Scientist: The target is the DUF6894 domain-containing protein from Sphingomonas, possibly one domain of it. The binder is a nanobody, and each chain is numbered sequentially.
Target sequence: MRYFFHINDGKDLRDSVGVEFASTHEARLQAVQTAGALIADNAHQFWAAEEWSMVVTDADNLILFMLTFNGTMAPAAEQLIRLPQHFLPQIGIPRSGA
Starting nanobody sequence: QVQLVESGGGLVQAGGSLRLSCAASGYTSGILLMGWFRQAPGKEREGVAAMRSYIPATLYADSVKGRFTISRDKGKNTVYLQMDSLKPEDTATYYCAAKLWGPGPDDWTHWGQGTQVTVSS

Structure prediction before any mutation:
């Protein structure tokens, strides 16, 4: 099936060509790799926009899945709470991997 | 803006090989697709090969499949066309072209100056 990888990094970057993949699983793996490479190549511009997104569609613009990537500055988010040192155990559990 | 500079054309005997290069400069992360077109005298310009900049996907014209290989360096700024088993009918001016991300239906908006490939029998 043909997948179209549309990007918004503050600019609307449409994919008019698409790529054939045998499965959605393959398309999702490629999407992550492509997003990482694009973000890395444009790192100096990443903070100029509120959000970096990739929206993957079929040929009829049906949204199949999307990725989003955001950065938040602490001074701009004055409600950010300091991490309590006594709240996190010495051997700590990472947010998503432990 | 994107600028494209081609090199590597020349005269070669049938069955021989040539390697074309196209160096891109400027806003290269905005390139969706880079590729090669050719135009023989009296014929319409035709697509030869293309590859995506951030996805390992390639396209070839049927007339060149198995003989021509498009590739790029790891820096993504130079695209190559390796032309093997050349035939006299491959004689043409070869153009590097780039298609940028965007909504436009006129898809190939940036072109090199062209490099001549001549295949003698």
């Amino acid at each position: 099936m043909r997948y179209f990888f549309h990007i918004n990094d503050g600019k609307d970057l449409r994919d008019s060509v698409g790529v054939e993949f045998a499965s959605t699983h393959e398309a999702r793996l490629q999407a992550v790799q492509t997003a990482g490479a694009l973000i890395a190549d444009n790192a100096h511009q990443f903070w100029a926009a509120e959000e970096w997104s990739m929206v993957v569609t079929d040929a009829d613009n049906l949204i199949l899945f999307m990725l989003t990537f955001n950065g938040t500055m602490a001074p701009a988010a004055e409600q950010l709470i300091r991490l309590p040192q006594h709240f996190l155990p010495q051997i700590g559990i990472p947010r998503s991997g432990a | 803006q994107v600028q494209l500079v081609e090199s590597g054309g020349g005269l070669v005997q049938a069955g021989g090989s040539l390697r074309l290069s196209c160096a891109a400069s400027g806003y290269t992360s905005g390139i969706l697709l880079m590729g090669w077109f050719r135009q023989a005298p009296g014929k319409e310009r035709e697509g030869v090969a293309a590859m995506r900049s951030y996805i390992p996907a390639t396209l070839y014209a049927d007339s060149v499949k198995g003989r021509f290989t498009i590739s790029r360096d790891k820096g993504k700024n130079t695209v190559y066309l390796q032309m093997d088993s050349l035939k006299p009918e491959d004689t043409a001016t070869y153009y590097c072209a780039a298609k940028l991300w965007g909504p436009g239906p006129d898809d190939w908006t940036h072109w090199g100056q062209g490099t001549q490939v001549t295949v003698s029998s």

Colleague: The structures here are computed, and so is the direction of every binding change; no measurement has confirmed any of it. The modelled site joins the target's helix residues Q30, T34, A37, L38, D41 and N42, strand residues F5, I7, V19 and W52, and the loop from L13 to G18, with D9 nearby. It is a greasy surface edged with acids.

Scientist: How does the starting nanobody sit on it?

Colleague: In the model, CDR2 lies over the helix and strands: I55 covers F5, V19, Q30 and T34, Y54 reaches T34 and D41, and R52 pairs with D15. In CDR3, W101 covers I7, L13, R14 and D15. CDR1 adds S29 at N42 and L32 against D15 and V17. That is the first working design.

Scientist: The first candidate is L32D/W101K, one swap in CDR1 and one in CDR3. How does it do?

Colleague: It is predicted to weaken binding by a large margin, so the working design stays. L32 packs on the target's D15 and V17, and W101 on I7, L13, R14 and D15. The model can't place the variant reliably, so its new contacts are unknown. One likely problem is that D32 brings a negative charge close to D15, which is also negative.

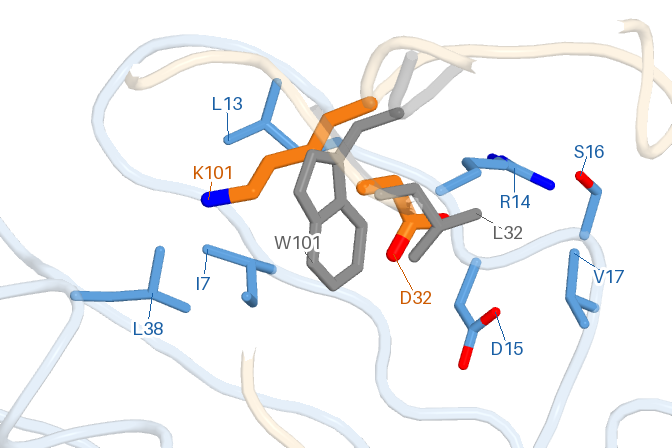
L32D and W101K laid onto the earlier design's pose, near target residues I7, L13, R14, D15, S16, V17 and L38; old side chains are gray, new ones orange and target residues blue. Each close-up shows one of several predicted models, with close polar atoms joined by dashes; the text goes by what most predictions agree on, which may be fewer bonds.

Scientist: Next, S29G/R52M, on the same working design.

Colleague: Strongly deleterious, by prediction, and not carried forward. S29 hydrogen-bonds to the target's N42, while R52 forms a salt bridge with D15 and packs on V19. Again there is no dependable pose. Methionine has no charge, so it presumably can't replace the salt bridge.

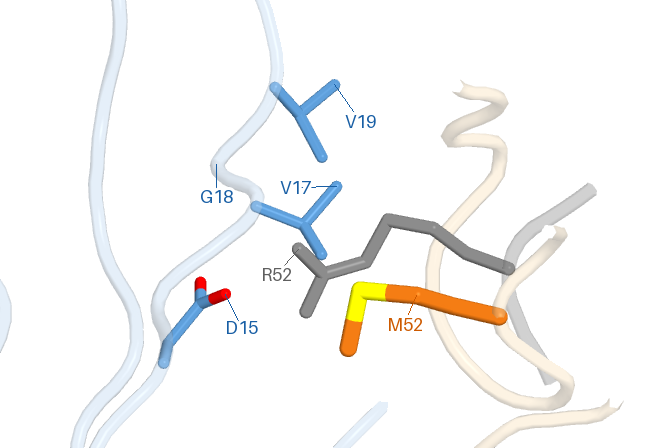
R52M beside target residues D15, V17, G18 and V19.

Scientist: What about Y27L in CDR1 with I55K in CDR2?

Colleague: A large predicted loss; the working design is unchanged. Y27 has little contact to lose, only a brush with the target's K11. I55 is buried against F5, V19, Q30 and T34. The variant's pose is unreliable, but a charged lysine probably suits the greasy part of that patch poorly.

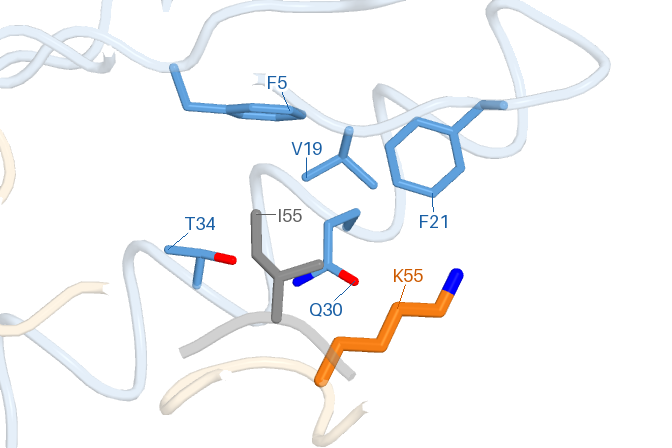
I55K beside target residues F5, V19, F21, Q30 and T34.

Scientist: Now a triple: S29Y/L32N in CDR1 and L100E in CDR3.

Colleague: This one is predicted to strengthen binding greatly, and it becomes the working design. S29 had one hydrogen bond, to N42. Y29 hydrogen-bonds to the target's D9 and W52 and packs on L13, L38 and N42. N32 swaps packing on D15 and V17 for a hydrogen bond to D15. Position 100 has no steady contact before or after. A larger, aromatic residue at 29 plausibly helps by covering more surface, though the three swaps can't be separated.

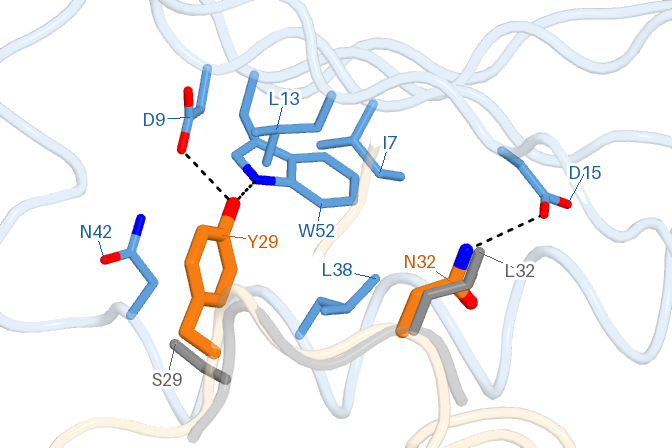
S29Y and L32N beside target residues I7, D9, L13, D15, L38, N42 and W52.

Scientist: Building on that, Y29V/R52K/W101Y?

Colleague: Binding is predicted to weaken sharply, so Y29, R52 and W101 remain. V29 keeps only the packing on N42. K52 holds the salt bridge with D15 but loses the hydrogen bond to G18's backbone and the packing on V17. Y101 still covers I7, L13 and D15, and trades L38 for R14. The heaviest loss of contacts is at 29, perhaps because valine has neither a ring nor a hydroxyl.

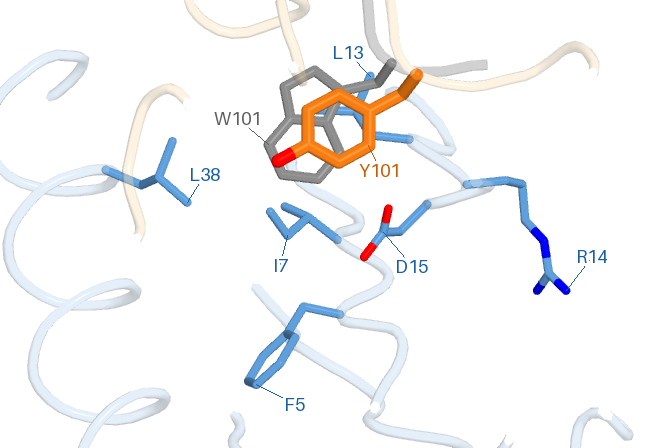
W101Y beside target residues F5, I7, L13, R14, D15 and L38.

Scientist: And I55V/W101F/G102S?

Colleague: A predicted loss, though a more moderate one; the swaps are dropped. V55 touches the same four target residues as I55. F101 gives up I7 and L38 while picking up R14. S102 keeps the backbone pairing with R14 but loses a backbone hydrogen bond to S16. Phenylalanine's smaller ring may cover less than tryptophan's, but no single swap can be blamed.

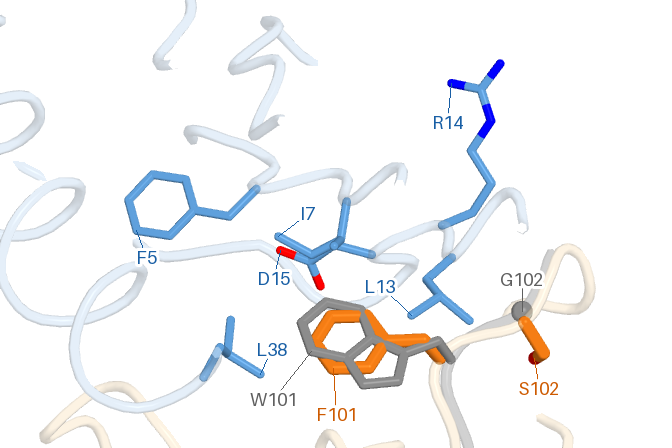
W101F and G102S beside target residues F5, I7, L13, R14, D15 and L38.

Scientist: I55V again, this time with K99R and W101Y?

Colleague: Predicted to be highly damaging, and set aside. In the working design K99 hydrogen-bonds to the target's S16 and packs on V17, beside W101's contacts with I7, L13, D15 and L38. The variant has no trustworthy placement. Both I55V and W101Y shrink a side chain that packs on the target, which may cost coverage.

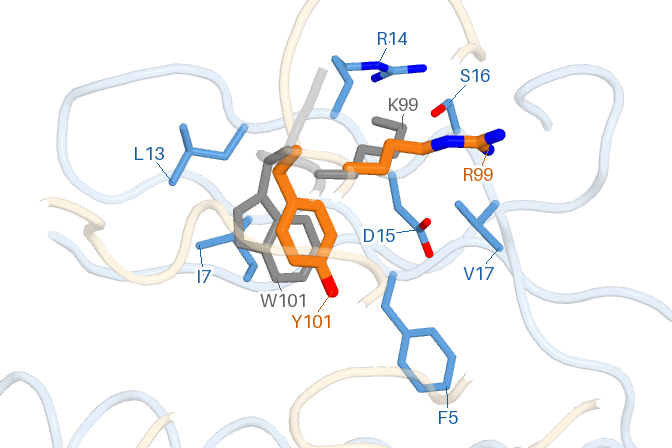
W101Y and K99R beside target residues F5, I7, L13, R14, D15, S16 and V17.

Scientist: Then Y27K/I55F/P103R, one swap in each CDR.

Colleague: Predicted to be advantageous, by a clear step, so all three swaps carry forward. K27 gives up Y27's hydrogen bond to N42 and its packing on H44. F55 packs on the same F5, V19, Q30 and T34 as isoleucine did. R103 gains a hydrogen bond from its backbone to S16, although K99 loses its own contacts with S16 and V17. The aromatic ring at 55 may fill the greasy patch better, but the contact list doesn't settle which swap matters.

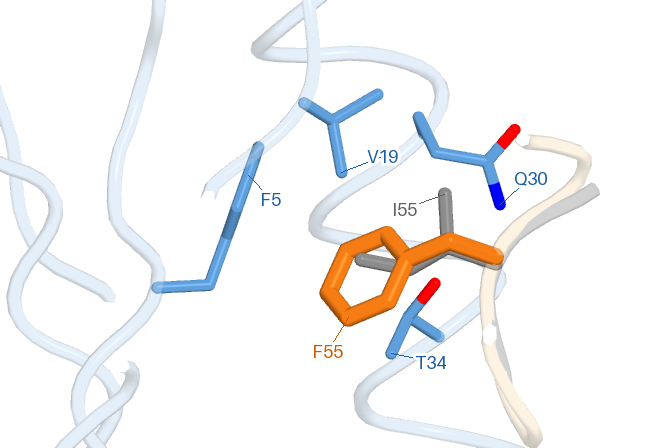
I55F beside target residues F5, V19, Q30 and T34.

Scientist: From there, Y54G/F55W/A57Y, all in CDR2?

Colleague: A severe predicted loss; the working design holds. Y54 packs on the target's A37, L38 and D41 and hydrogen-bonds to T34 and D41. F55 fills its patch, and A57 rests on V19. The model offers no reliable pose for the variant. Glycine at 54 removes the entire side chain, which would leave nothing to make the packing.

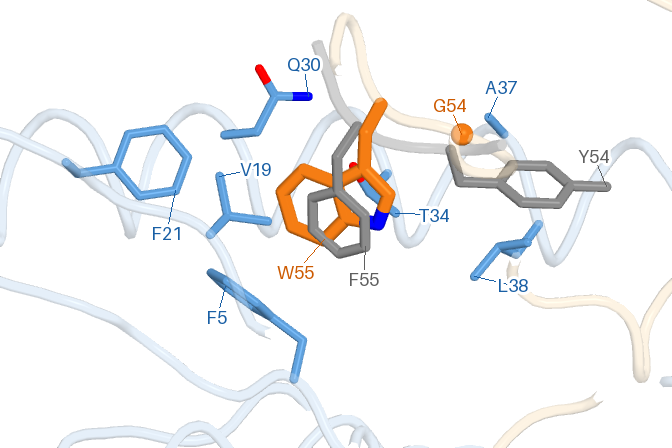
F55W and Y54G beside target residues F5, V19, F21, Q30, T34, A37 and L38.

Scientist: R52L/Y54I/P56L is also all CDR2.

Colleague: It fares badly too, with binding predicted to be much weaker, and nothing is kept. At stake are R52's salt bridge with D15 and hydrogen bond to G18's backbone, Y54's contacts along the helix, and P56's packing on Q30. No confident placement emerges. Leucine at 52 is greasy and uncharged, so it likely leaves D15 without a partner.

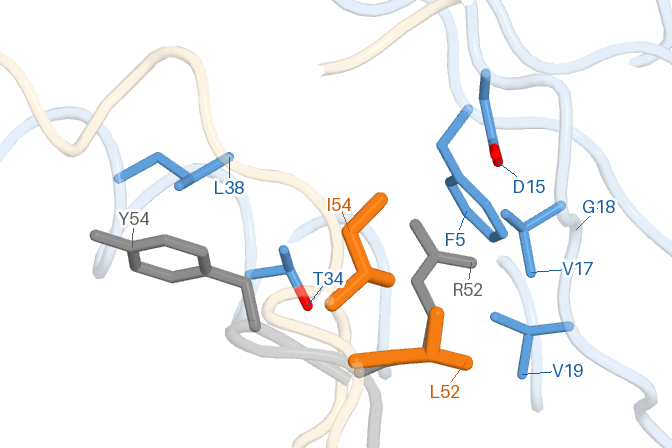
Y54I and R52L beside target residues F5, D15, V17, G18, V19, T34 and L38.

Scientist: R52Q/F55W/W101Q?

Colleague: Strongly deleterious in the predictions, so the working design stands. The three residues replaced supply the D15 salt bridge, the cover over F5 and V19, and the packing on I7 and L13. The new pose is too uncertain to read. Glutamine is polar but uncharged, so at 52 it can't form a salt bridge, which may contribute.

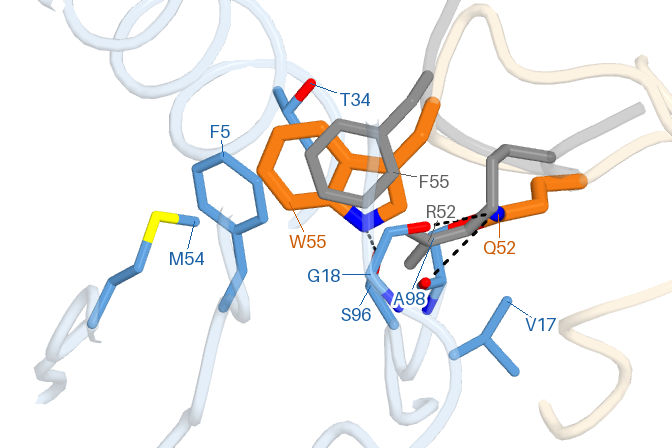
F55W and R52Q beside target residues F5, V17, G18, T34, M54, S96 and A98.

Scientist: Y29R/R52I/G102E touches all three loops.

Colleague: A large predicted loss, and it is not adopted. R29 makes only slight contact with N42, where Y29 had hydrogen bonds to D9 and W52 plus broad packing. I52 keeps just V17. E102 loses the backbone pairing with R14, and N32 loses D15. Isoleucine's lack of charge probably explains the missing salt bridge, one loss among several.

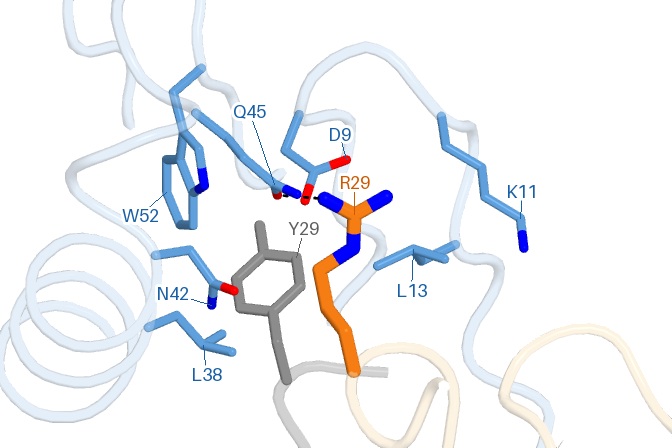
Y29R beside target residues D9, K11, L13, L38, N42, Q45 and W52.

Scientist: Y29R once more, now with F55V and P56L?

Colleague: Binding is again predicted to weaken heavily, leaving the working design as it was. Y29 spans D9 to W52, F55 covers the greasy patch, and P56 touches Q30; the variant can't be placed with confidence. Valine is much smaller than phenylalanine and may underfill the patch.

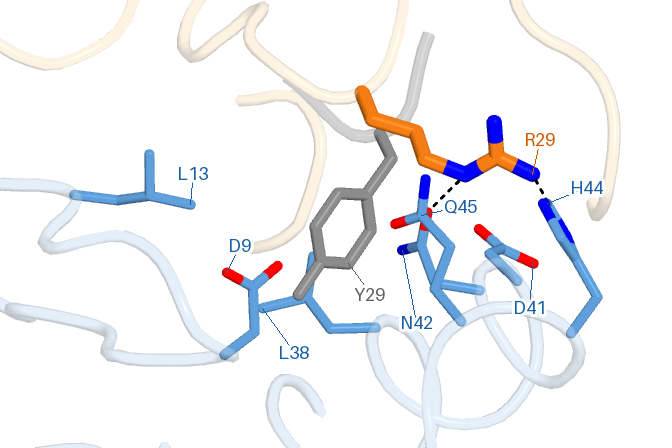
Y29R beside target residues D9, L13, L38, D41, N42, H44 and Q45.

Scientist: T28L in CDR1 and S53P in CDR2?

Colleague: Predicted to be beneficial, a clear gain, and both swaps join the working design. Neither position steadily touches the target, before or after. The changes appear nearby: K27 now packs on D41 and forms a salt bridge with it, and R52 packs on V19 again, while F55 loses Q30. The opposite charges of K27 and D41 may help, but the contacts don't show how these swaps bring that about.

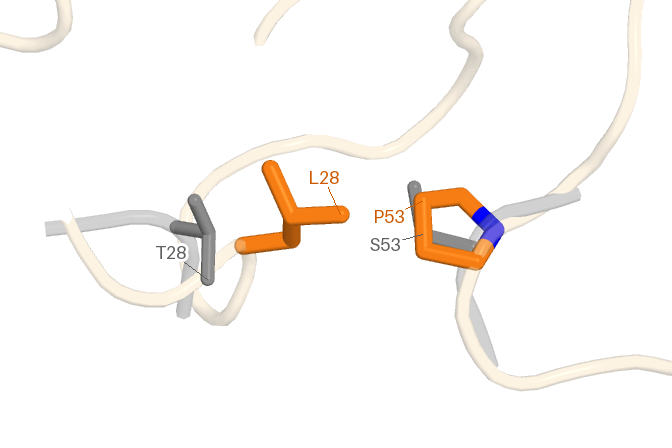
T28L and S53P, with no target residue close enough to be drawn.

Scientist: On that design, R52V/Y54T/W101M?

Colleague: Highly damaging, according to the prediction, and discarded. R52 holds D15 and G18, Y54 holds T34, A37, L38 and D41, and W101 lies over I7, L13, R14 and D15. The pose is unreliable here as well. All three replacements are smaller than the originals, so lost coverage is a reasonable guess.

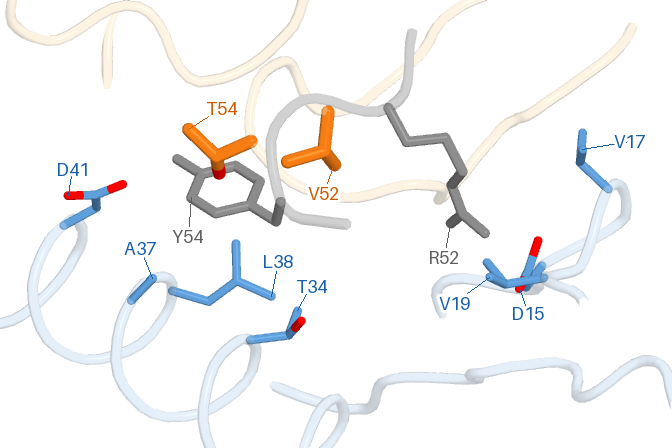
Y54T and R52V beside target residues D15, V17, V19, T34, A37, L38 and D41.

Scientist: P56T/W101K/R103T?

Colleague: A predicted loss, moderate in size; the working design remains. T56 actually gains hydrogen bonds to Q30, and T103 keeps the backbone hydrogen bond to S16. K101, however, retains only I7 and L13, losing R14 and D15, and Y29 loses L13. Lysine lacks tryptophan's broad aromatic surface, which may outweigh the gain at 56.

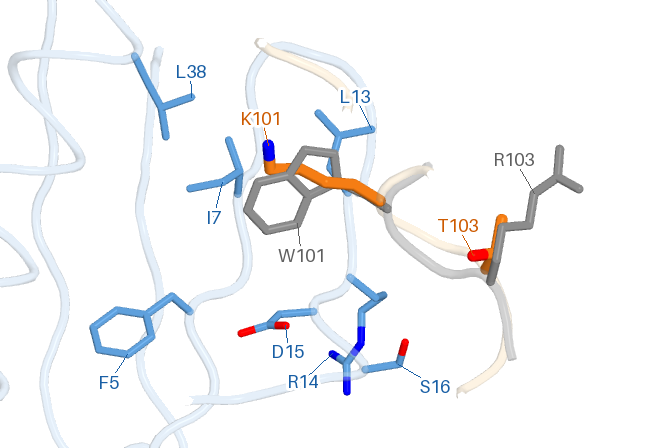
W101K and R103T beside target residues F5, I7, L13, R14, D15, S16 and L38.

Scientist: And Y29F/G102Y?

Colleague: Predicted to weaken binding greatly, so neither swap is kept. F29 packs only on N42, without the hydrogen bonds to D9 and W52. Y102 loses the backbone pairing with R14, and the contacts of N32 with D15 and A57 with V19 vanish too. Phenylalanine has no hydroxyl, which plausibly accounts for the lost hydrogen bonds at 29.

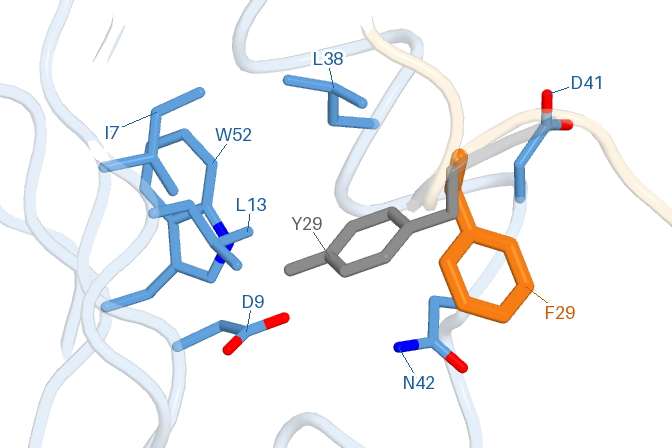
Y29F beside target residues I7, D9, L13, L38, D41, N42 and W52.

Scientist: So which design comes out best overall?

Colleague: The one carrying Y27K, T28L, S29Y, L32N, S53P, I55F, L100E and P103R, predicted to bind far more strongly than the start.
Final nanobody sequence: QVQLVESGGGLVQAGGSLRLSCAASGKLYGINLMGWFRQAPGKEREGVAAMRPYFPATLYADSVKGRFTISRDKGKNTVYLQMDSLKPEDTATYYCAAKEWGRGPDDWTHWGQGTQVTVSS

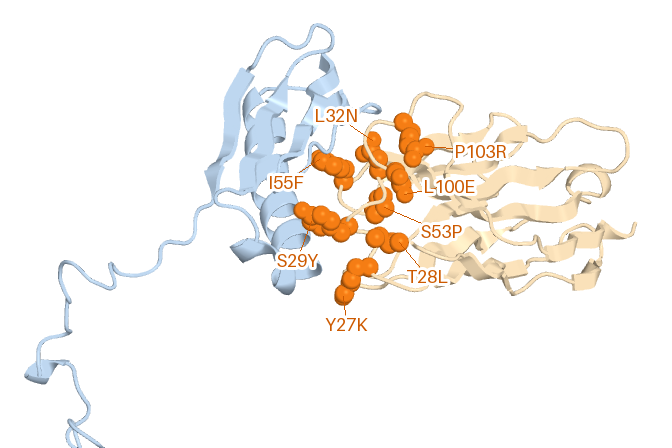
The whole final complex, with the target in pale blue, the binder in pale orange and the side chains that differ from the start as orange spheres.

Scientist: What does this target want from a binder, then?

Colleague: The predictions favor a large aromatic at 101, specifically tryptophan, over I7 and L13: tyrosine, phenylalanine, lysine, glutamine and methionine all appear in losing candidates. They favor arginine at 52 for D15 and G18; even lysine, which keeps the salt bridge, sits in a losing set. Tyrosine suits 29 and 54, where it combines packing with hydrogen bonds. At 55, a greasy side chain that fills the patch looks best: phenylalanine is in the final design, while valine, lysine and tryptophan sit in losing sets.

Scientist: And the smaller contributions?

Colleague: Glycine at 102 goes with the backbone pairing to R14; serine keeps that pairing, while glutamate and tyrosine lose it, and all three are in losing sets. Asparagine at 32 and lysine at 27 suit the acids D15 and D41. What the predictions advise against is an acid at 32, loss of charge at 52, or shrinking the side chains at 29, 54 and 101. Since every candidate combines swaps, these are leanings for each position, not isolated effects.